# Nanobody design against FtsE

The target is the cell division ATP-binding protein FtsE, from the Terrabacteria group.

Target sequence: MIHLKNVSKTYKNGVHALRNIDLQIEDGEFVYVIGPTGSGKSTLIKLLDGEEVPNEGQVIVNDINVGKLRHSRVPVYRRNIGVVFQDFRLLPKMTVFENIAFALEILAMGKIEIRRRVREVLDLVDLRDKAKAFPSELSGGQQQRATIGRAIANHPKVLIADEPTGNLDPEKSKEIVELLEKINEVENTTIVMVTHDSDLVNTYKKRTIALEEGCIVSDLMEGGYLKHD

Starting nanobody, numbered sequentially along the chain: QLQLVESGGGLVQAGGSLRLSCTASGRPILAGWFRQGPGKEREFVALIVWAAGTTYYADSVKGRFTISRDNAKNTLYLQMNSLKSEDTAVYYCAADADERALGDEFEYWGKGTRVTVSS

Predicted structure:
């Protein structure tokens, strides 16, 4: 469960990035976060992953007050959440299998357990035939599938996807959203997807949280996204 | 912020051995060695997954170089054996402290230590 209680964030340069945010996302939800540039979307992600701390209020993820974590504990917290970015952050000297296994190796998990879990993940993200491939041998869509696989390898309760389709063509973007839906269903992972892609939001309707000027301006069960140019 | 300090570079005869060290100011999750020879681009040498100890090597150094680490000292090592003149380079320690920094480029770099292999 994600719970922001009266959260405000003002950067030292005076930017009021978030203003009195109250937000609760239940376990197993898949929600979109939308809004124009400067609306506070990036700051919301940084609060959830512990990169930033709130000036006021509490950010609670899976019963952890993220804003009160000591700096030395933030990396440990981050190992228990999944984060996927627009730019495919794969280790270029490792195969697909090794990239996904890395998420488990940093926890010193046993080799037999790692191989079993990586096989499950490869099946889930439809990359079984690419286990030995390096990132340079993959399409952009396949690279993002591998990145998602690494992000879910450790069974995170929460997956944060920051513009996960931003570097993909429309057909591959649909496939990534459908993959995230599958992960949400199969793994019961809570998914927060930050996006500006109105076609995806309107096609794959989910609870939609709209930010504007650091405030939640709407929170709709099956919201739509009107395209603004 | 992770600070990295290399040591152990120097002059060595071909066929000889040298051990490089890199002390980190905090615990990395992924660490490695890169090198840049005269007039060449910087190239990958070796890396280690800190917790598991899993290692990866460039083909040009497999069987001759060994990467390792000491958890208690937050120290990365590179044992270089059977050195060749082609191994002459500035060697850089590199590390990531956070999974979010993973990608083509390491987040933190040392200043480098010079290795010269004489024939």
């Amino acid at each position: 469960m994600i719970h922001l209680k009266n959260v405000s964030k003002t950067y030292k340069n005076g930017v009021h990035a978030l203003r009195n945010i109250d937000l609760q996302i239940e376990d197993g939800e898949f929600v979109y976060v939308i809004g124009p540039t400067g609306s506070g979307k990036s700051t919301l992600i940084k609060l959830l992953d512990g990169e930033e701390v709130p000036n006021e209020g509490q950010v609670i993820v899976n019963d952890i007050n993220v804003g009160k974590l000591r700096h030395s504990r933030v990396p440990v917290y981050r190992r228990n959440i999944g984060v996927v970015f627009q730019d495919f952050r794969l280790l270029p000297k490792m195969t697909v299998f090794e990239n996904i296994a890395f998420a488990l190796e940093i926890l010193a998990m046993g080799k037999i357990e790692i191989r079993r879990r990586v096989r499950e993940v490869l099946d889930l993200v439809d990359l079984r035939d690419k286990a030995k491939a390096f990132p340079s041998e993959l399409s952009g869509g396949q690279q993002q599938r591998a990145t998602i696989g690494r992000a879910i390898a450790n069974h995170p309760k929460v997956l944060i996807a920051d513009e996960p389709t931003g570097n993909l063509d429309p057909e591959k973007s649909k496939e990534i959203v459908e993959l995230l839906e599958k992960i949400n269903e199969v793994e019961n992972t809570t998914i927060v997807m930050v996006t500006h892609d109105s076609d995806l939001v309107n096609t794959y309707k989910k609870r939609t949280i709209a930010l504007e000027e650091g405030c939640i301006v709407s929170d709709l069960m099956e919201g739509g996204y009107l395209k603004h140019d | 912020q992770l600070q990295l300090v290399e040591s152990g570079g120097g002059l060595v005869q071909a066929g000889g051995s040298l051990r490089l060290s890199c002390t980190a100011s905090g615990r990395p999750i992924l660490a490695g060695w890169f090198r840049q020879g005269p007039g060449k681009e910087r190239e990958f040498v070796a890396l280690i997954v800190w917790a598991a100890g899993t290692t990866y090597y460039a083909d040009s150094v497999k069987g001759r170089f060994t990467i390792s680490r000491d958890n208690a000292k937050n120290t990365l090592y590179l044992q270089m054996n059977s050195l060749k003149s082609e191994d002459t380079a500035v060697y850089y320690c590199a590390a990531d402290a956070d999974e979010r920094a993973l990608g083509d480029e390491f987040e933190y770099w040392g200043k480098g230590t010079r290795v010269t292999v004489s024939s």

All structures and effects of edits described here are computed predictions, not measurements.

## The helix around target Glu105 and its surroundings

Round 1 gives the binder isoleucine in place of Val49 and lysine in place of Glu99. Val49 touches target Phe102, Glu105 and Ile106, while Glu99 touches target Arg79 and Ile106. For predicted binding, the pair is beneficial, and the variant becomes the parent sequence. Ile49 trades target Ile106 for Met94, and Lys99 hydrogen-bonds to the backbone of target Arg78 and Ile81. Binder Thr54 also gains a hydrogen bond to target Glu105. Either edit could be responsible.

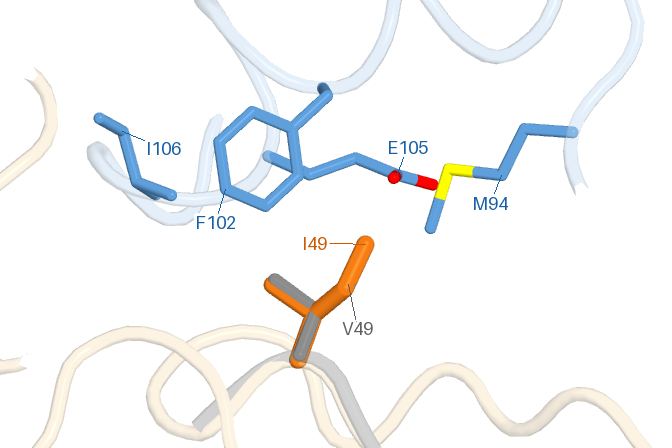
Isoleucine (orange) in place of binder Val49 (gray), with target Met94, Phe102, Glu105 and Ile106 (blue). Each close-up shows one of several predicted models, with close polar atoms joined by dashes; only those that persist from model to model count as bonds in the text.

Round 2 tries leucine in place of Ala52 and serine in place of Thr54, two binder residues that contact target Glu105. Together they are expected to lower affinity sharply, and both are dropped. No reliable bound structure emerges. Leucine may crowd the site, or serine, lacking threonine's methyl group, may hold the hydrogen bond less steadily.

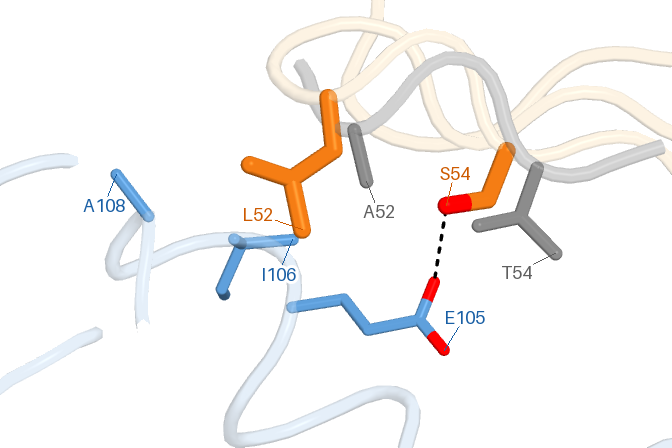
Leucine and serine in place of binder Ala52 and Thr54, with target Glu105, Ile106 and Ala108.

Round 3 puts phenylalanine in place of binder Tyr56, which lies against target Met94 and Glu98. The modelled interaction gains strength over the parent sequence, and the edit is kept. The ring has the same partners, so the gain may come from no longer having to partly bury a hydroxyl.

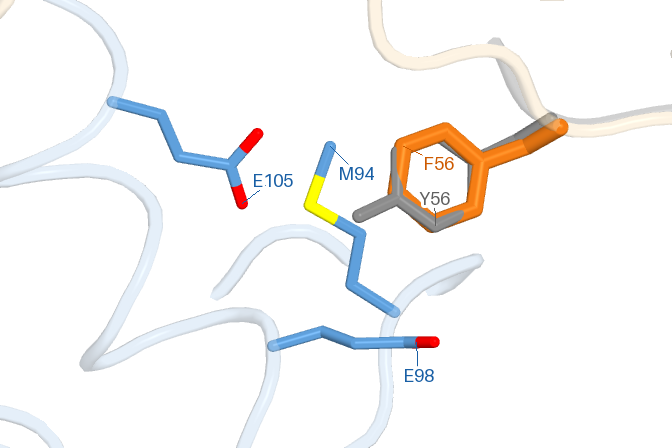
Phenylalanine in place of binder Tyr56, with target Met94, Glu98 and Glu105.

Round 4 tests isoleucine in place of binder Thr54, the hydrogen-bond partner of target Glu105. Predicted affinity falls far below that of the parent sequence, so threonine stays. The variant cannot be placed on the target with confidence. Isoleucine keeps the branched shape but lacks the hydroxyl, suggesting that this polar contact or threonine's smaller size matters.

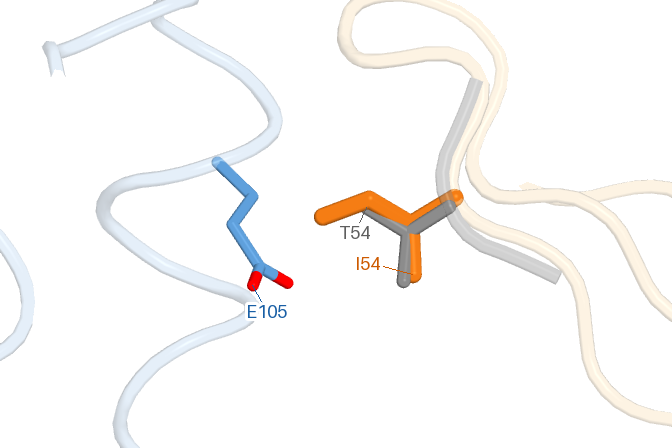
Isoleucine in place of binder Thr54, with target Glu105.

## The patch around target Arg78 and Phe85

Round 5 gives the binder histidine in place of Asp96, proline in place of Lys99 and valine in place of Arg100. Asp96 has no consistent partner, and Lys99 bonds to the target backbone. Arg100 forms salt bridges with target Asp49 and Glu51, bonds to the backbone of Arg89, and touches Phe85 and the like-charged Arg78. With these edits, affinity is predicted to be higher, and all three carry forward.

His96 also lacks a steady partner, Pro99 rests against target Pro75, Arg78 and Arg79, and Val100 meets target Arg78, Val83 and Phe85. Nonpolar packing and less positive charge beside Arg78 may outweigh the lost polar bonds, though no edit is tested alone.

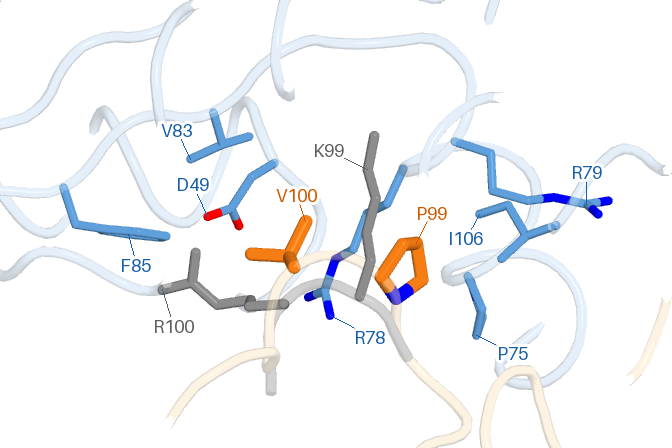
Proline and valine in place of binder Lys99 and Arg100, with target Asp49, Pro75, Arg78, Arg79, Val83 and Phe85.

## The surface from target Met94 to Lys111

Round 6 puts arginine in place of binder Ala52, which touches target Glu105. For predicted binding, the edit is about neutral, and alanine stays. Arg52 forms a salt bridge with Glu105, reaches target Ala108 and Lys111, and hydrogen-bonds to the backbone of Met109. The cost of ordering and desolvating a long charged side chain may cancel these gains.

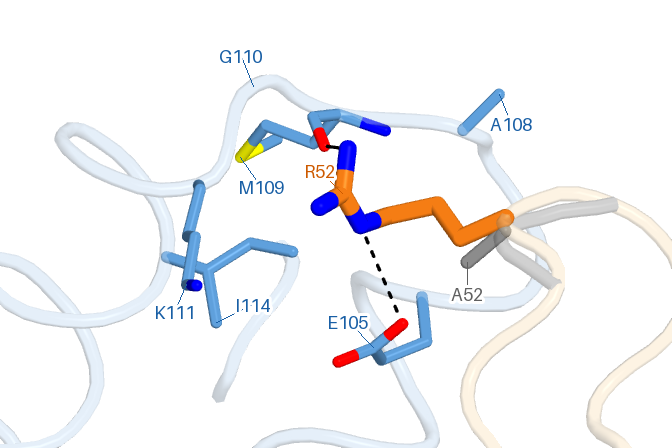
Arginine in place of binder Ala52, with target Glu105, Ala108, Met109 and Lys111.

Round 7 gives the binder glutamine in place of Ile49, isoleucine in place of Ala51 and glutamate in place of Gly103. On the target, Ile49 contacts Met94, Phe102 and Glu105, Ala51 contacts Ile106, and Gly103 grazes the loop from Arg89 to Pro92. The combination is expected to lower affinity greatly and is discarded. There is no dependable complex to inspect. A polar amide on a largely hydrophobic patch is one possible cause, and added bulk at the other positions is another.

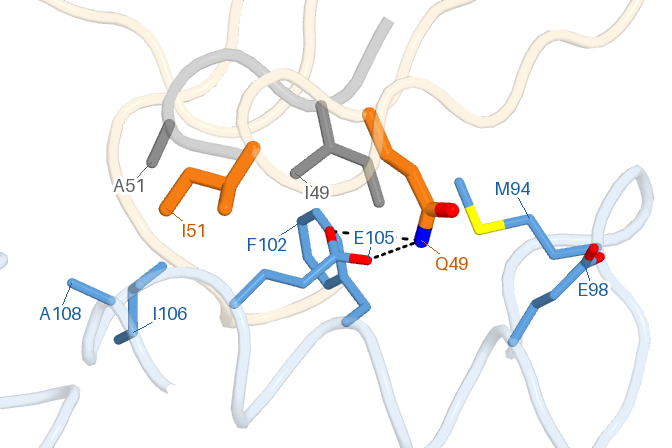
Glutamine and isoleucine in place of binder Ile49 and Ala51, with target Met94, Phe102, Glu105 and Ile106.

Round 8 restores tyrosine in place of binder Phe56, beside target Met94 and Glu98. The modelled interaction loses strength against the parent sequence, so phenylalanine remains. The unchanged contacts do not explain the loss, but it agrees with round 3 that the hydroxyl is unfavorable here.

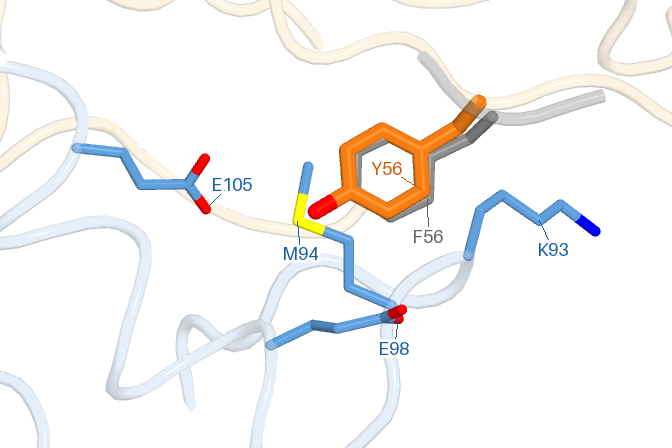
Tyrosine in place of binder Phe56, with target Lys93, Met94, Glu98 and Glu105.

Round 9 tries arginine in place of binder Ile49, which sits against target Met94, Phe102 and Glu105. Computed affinity decreases steeply relative to the parent sequence, and the edit is dropped. Arg49 still touches Met94 and Phe102 and forms salt bridges with target Glu98 and Glu105. However, binder Leu30, Ala51 and Ala52 lose contact with target Phe102, Ile106 and Glu105, respectively. Accommodating arginine seems to cost more in neighboring packing than the salt bridges return.

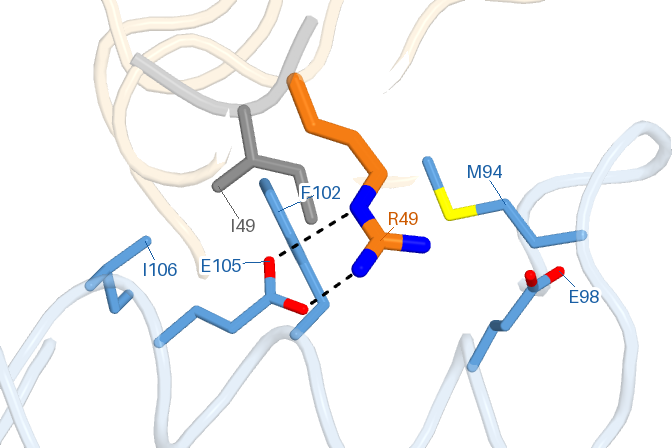
Arginine in place of binder Ile49, with target Met94, Glu98, Phe102, Glu105 and Ile106.

## Around target Leu91, Phe102 and Ile106

Round 10 puts proline in place of binder Leu102, which contacts target Leu91, Phe102 and Arg150. Once proline is in the sequence, affinity is predicted to be higher, and the edit is kept. Pro102 retains those partners and adds a backbone hydrogen bond to Arg150. Binder Ala101 now meets target Phe85 and Arg89, and binder Ile49 reaches target Ile106, although binder Asp98 loses its packing against target Arg78. Proline may hold the binder loop in a shape that fits this surface.

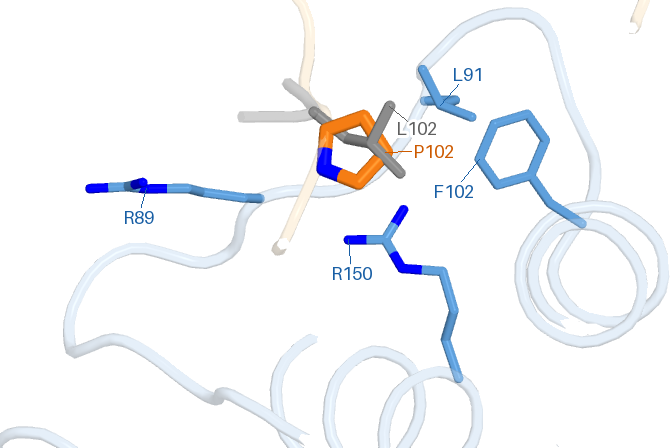
Proline in place of binder Leu102, with target Arg89, Leu91, Phe102 and Arg150.

Round 11 tests tyrosine in place of binder Ala51, which touches target Ile106. For predicted binding, the edit is harmful, so alanine stays. Tyr51 only brushes target Glu105 and Ala108, and neither it nor binder Ile49 holds Ile106. The ring is probably too large for the space the methyl group fills.

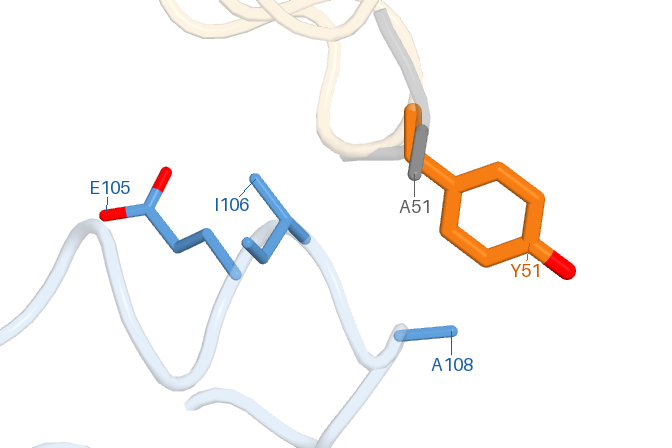
Tyrosine in place of binder Ala51, with target Glu105, Ile106 and Ala108.

Round 12 gives the binder glutamate in place of Pro102 and tryptophan in place of Gly103. Pro102 engages target Leu91, Phe102 and Arg150, while Gly103 skims target Arg89 to Leu91. The pair is expected to lower affinity markedly and is not kept. Glu102 forms a salt bridge with target Arg89 but lies near the like-charged Asp87, and Trp103 takes over Leu91 and Phe102. The Arg150 bond disappears, and binder Ile29, Leu30 and Val100 lose hydrophobic contacts. This rearrangement likely explains the drop, though either edit could drive it.

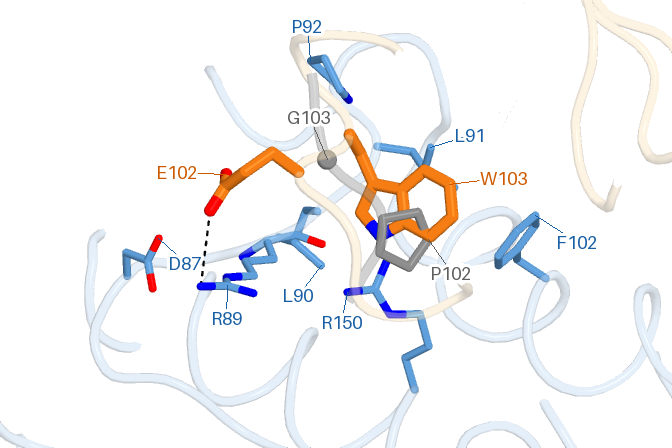
Glutamate and tryptophan in place of binder Pro102 and Gly103, with the old binder overlaid on the new pose beside target Asp87, Arg89, Leu91, Phe102 and Arg150.

## Target Met94 and its neighbors

Round 13 restores valine in place of binder Ile49, which touches target Met94, Phe102, Glu105 and Ile106. The modelled interaction roughly keeps the strength of the parent sequence, which retains isoleucine. Val49 contacts only Phe102 and Glu105, suggesting that a branched hydrophobic side chain suffices and the extra reach adds little.

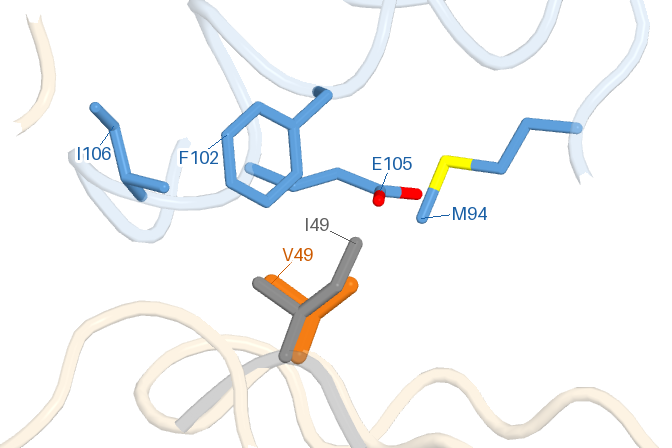
Valine in place of binder Ile49, with target Met94, Phe102, Glu105 and Ile106.

Round 14 gives the binder isoleucine in place of Ala51, tyrosine in place of Phe56 and glutamate in place of Ala101. On the target, Ala51 touches Ile106, Phe56 touches Met94 and Glu98, and Ala101 touches Phe85 and Arg89. Predicted affinity is greatly decreased relative to the parent sequence, which stands. No trustworthy pose results. Tyr56 is unfavorable alone, and the larger side chains replacing both alanines may add crowding.

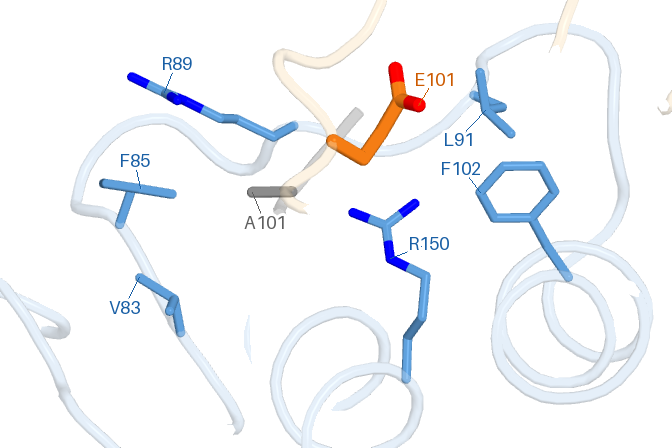
Glutamate in place of binder Ala101, with target Val83, Phe85, Arg89 and Arg150.

Round 15 puts leucine in place of binder Phe56, which lies against target Met94 and Glu98. With leucine in the sequence, affinity is predicted to be much lower, and phenylalanine stays. Leu56 loses both partners and touches target Lys93 instead. Hydrophobicity alone appears insufficient without the ring's reach and flat face.

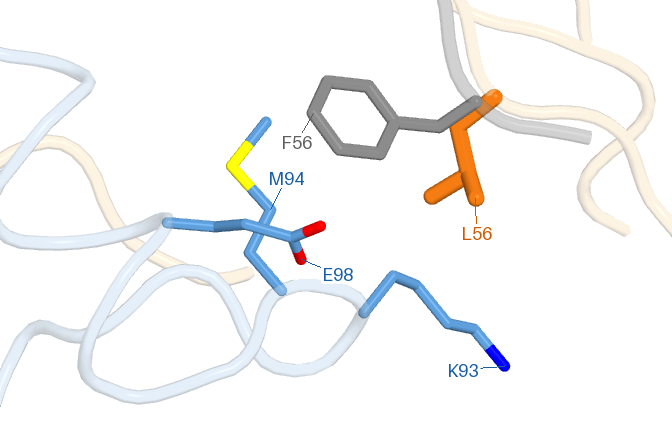
Leucine in place of binder Phe56, with target Lys93, Met94 and Glu98.

## The whole interface

The best design comes from round 10 and is predicted to bind far better than the start. Its edited residues are Ile49, Phe56, His96, Pro99, Val100 and Pro102.

Final sequence: QLQLVESGGGLVQAGGSLRLSCTASGRPILAGWFRQGPGKEREFVALIIWAAGTTFYADSVKGRFTISRDNAKNTLYLQMNSLKSEDTAVYYCAAHADPVAPGDEFEYWGKGTRVTVSS

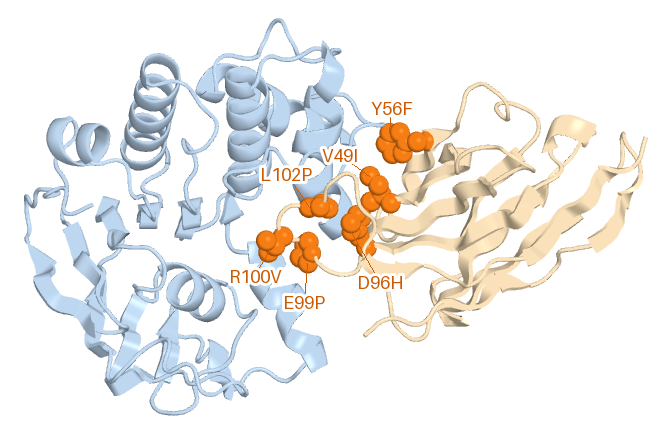
The final complex, with the target pale blue, the binder pale orange and side chains that differ from the start as orange spheres.

The predictions favor a close, largely nonpolar fit over target Leu91, Met94, Phe102 and Ile106. On the binder, this means isoleucine or valine at 49, phenylalanine at 56, a small residue at 51, and threonine at 54 to hydrogen-bond with target Glu105. Position 52 accepts alanine or arginine. Binder Ile29 and Leu30 also cover this patch but are untested.

In the binder's long loop, the predictions favor proline at 102, beside target Leu91, Phe102 and Arg150. Compact Pro99 and Val100, supported only as part of a combined edit, cover the patch around target Arg78, which keeps a salt bridge with binder Asp98.

The predictions argue against arginine at binder position 49, tyrosine at 51, isoleucine at 54, tyrosine or leucine at 56, and glutamate at 102 combined with tryptophan at 103. None of the variants with new salt bridges improves predicted binding, so preserving the packing appears more valuable than adding charge pairs.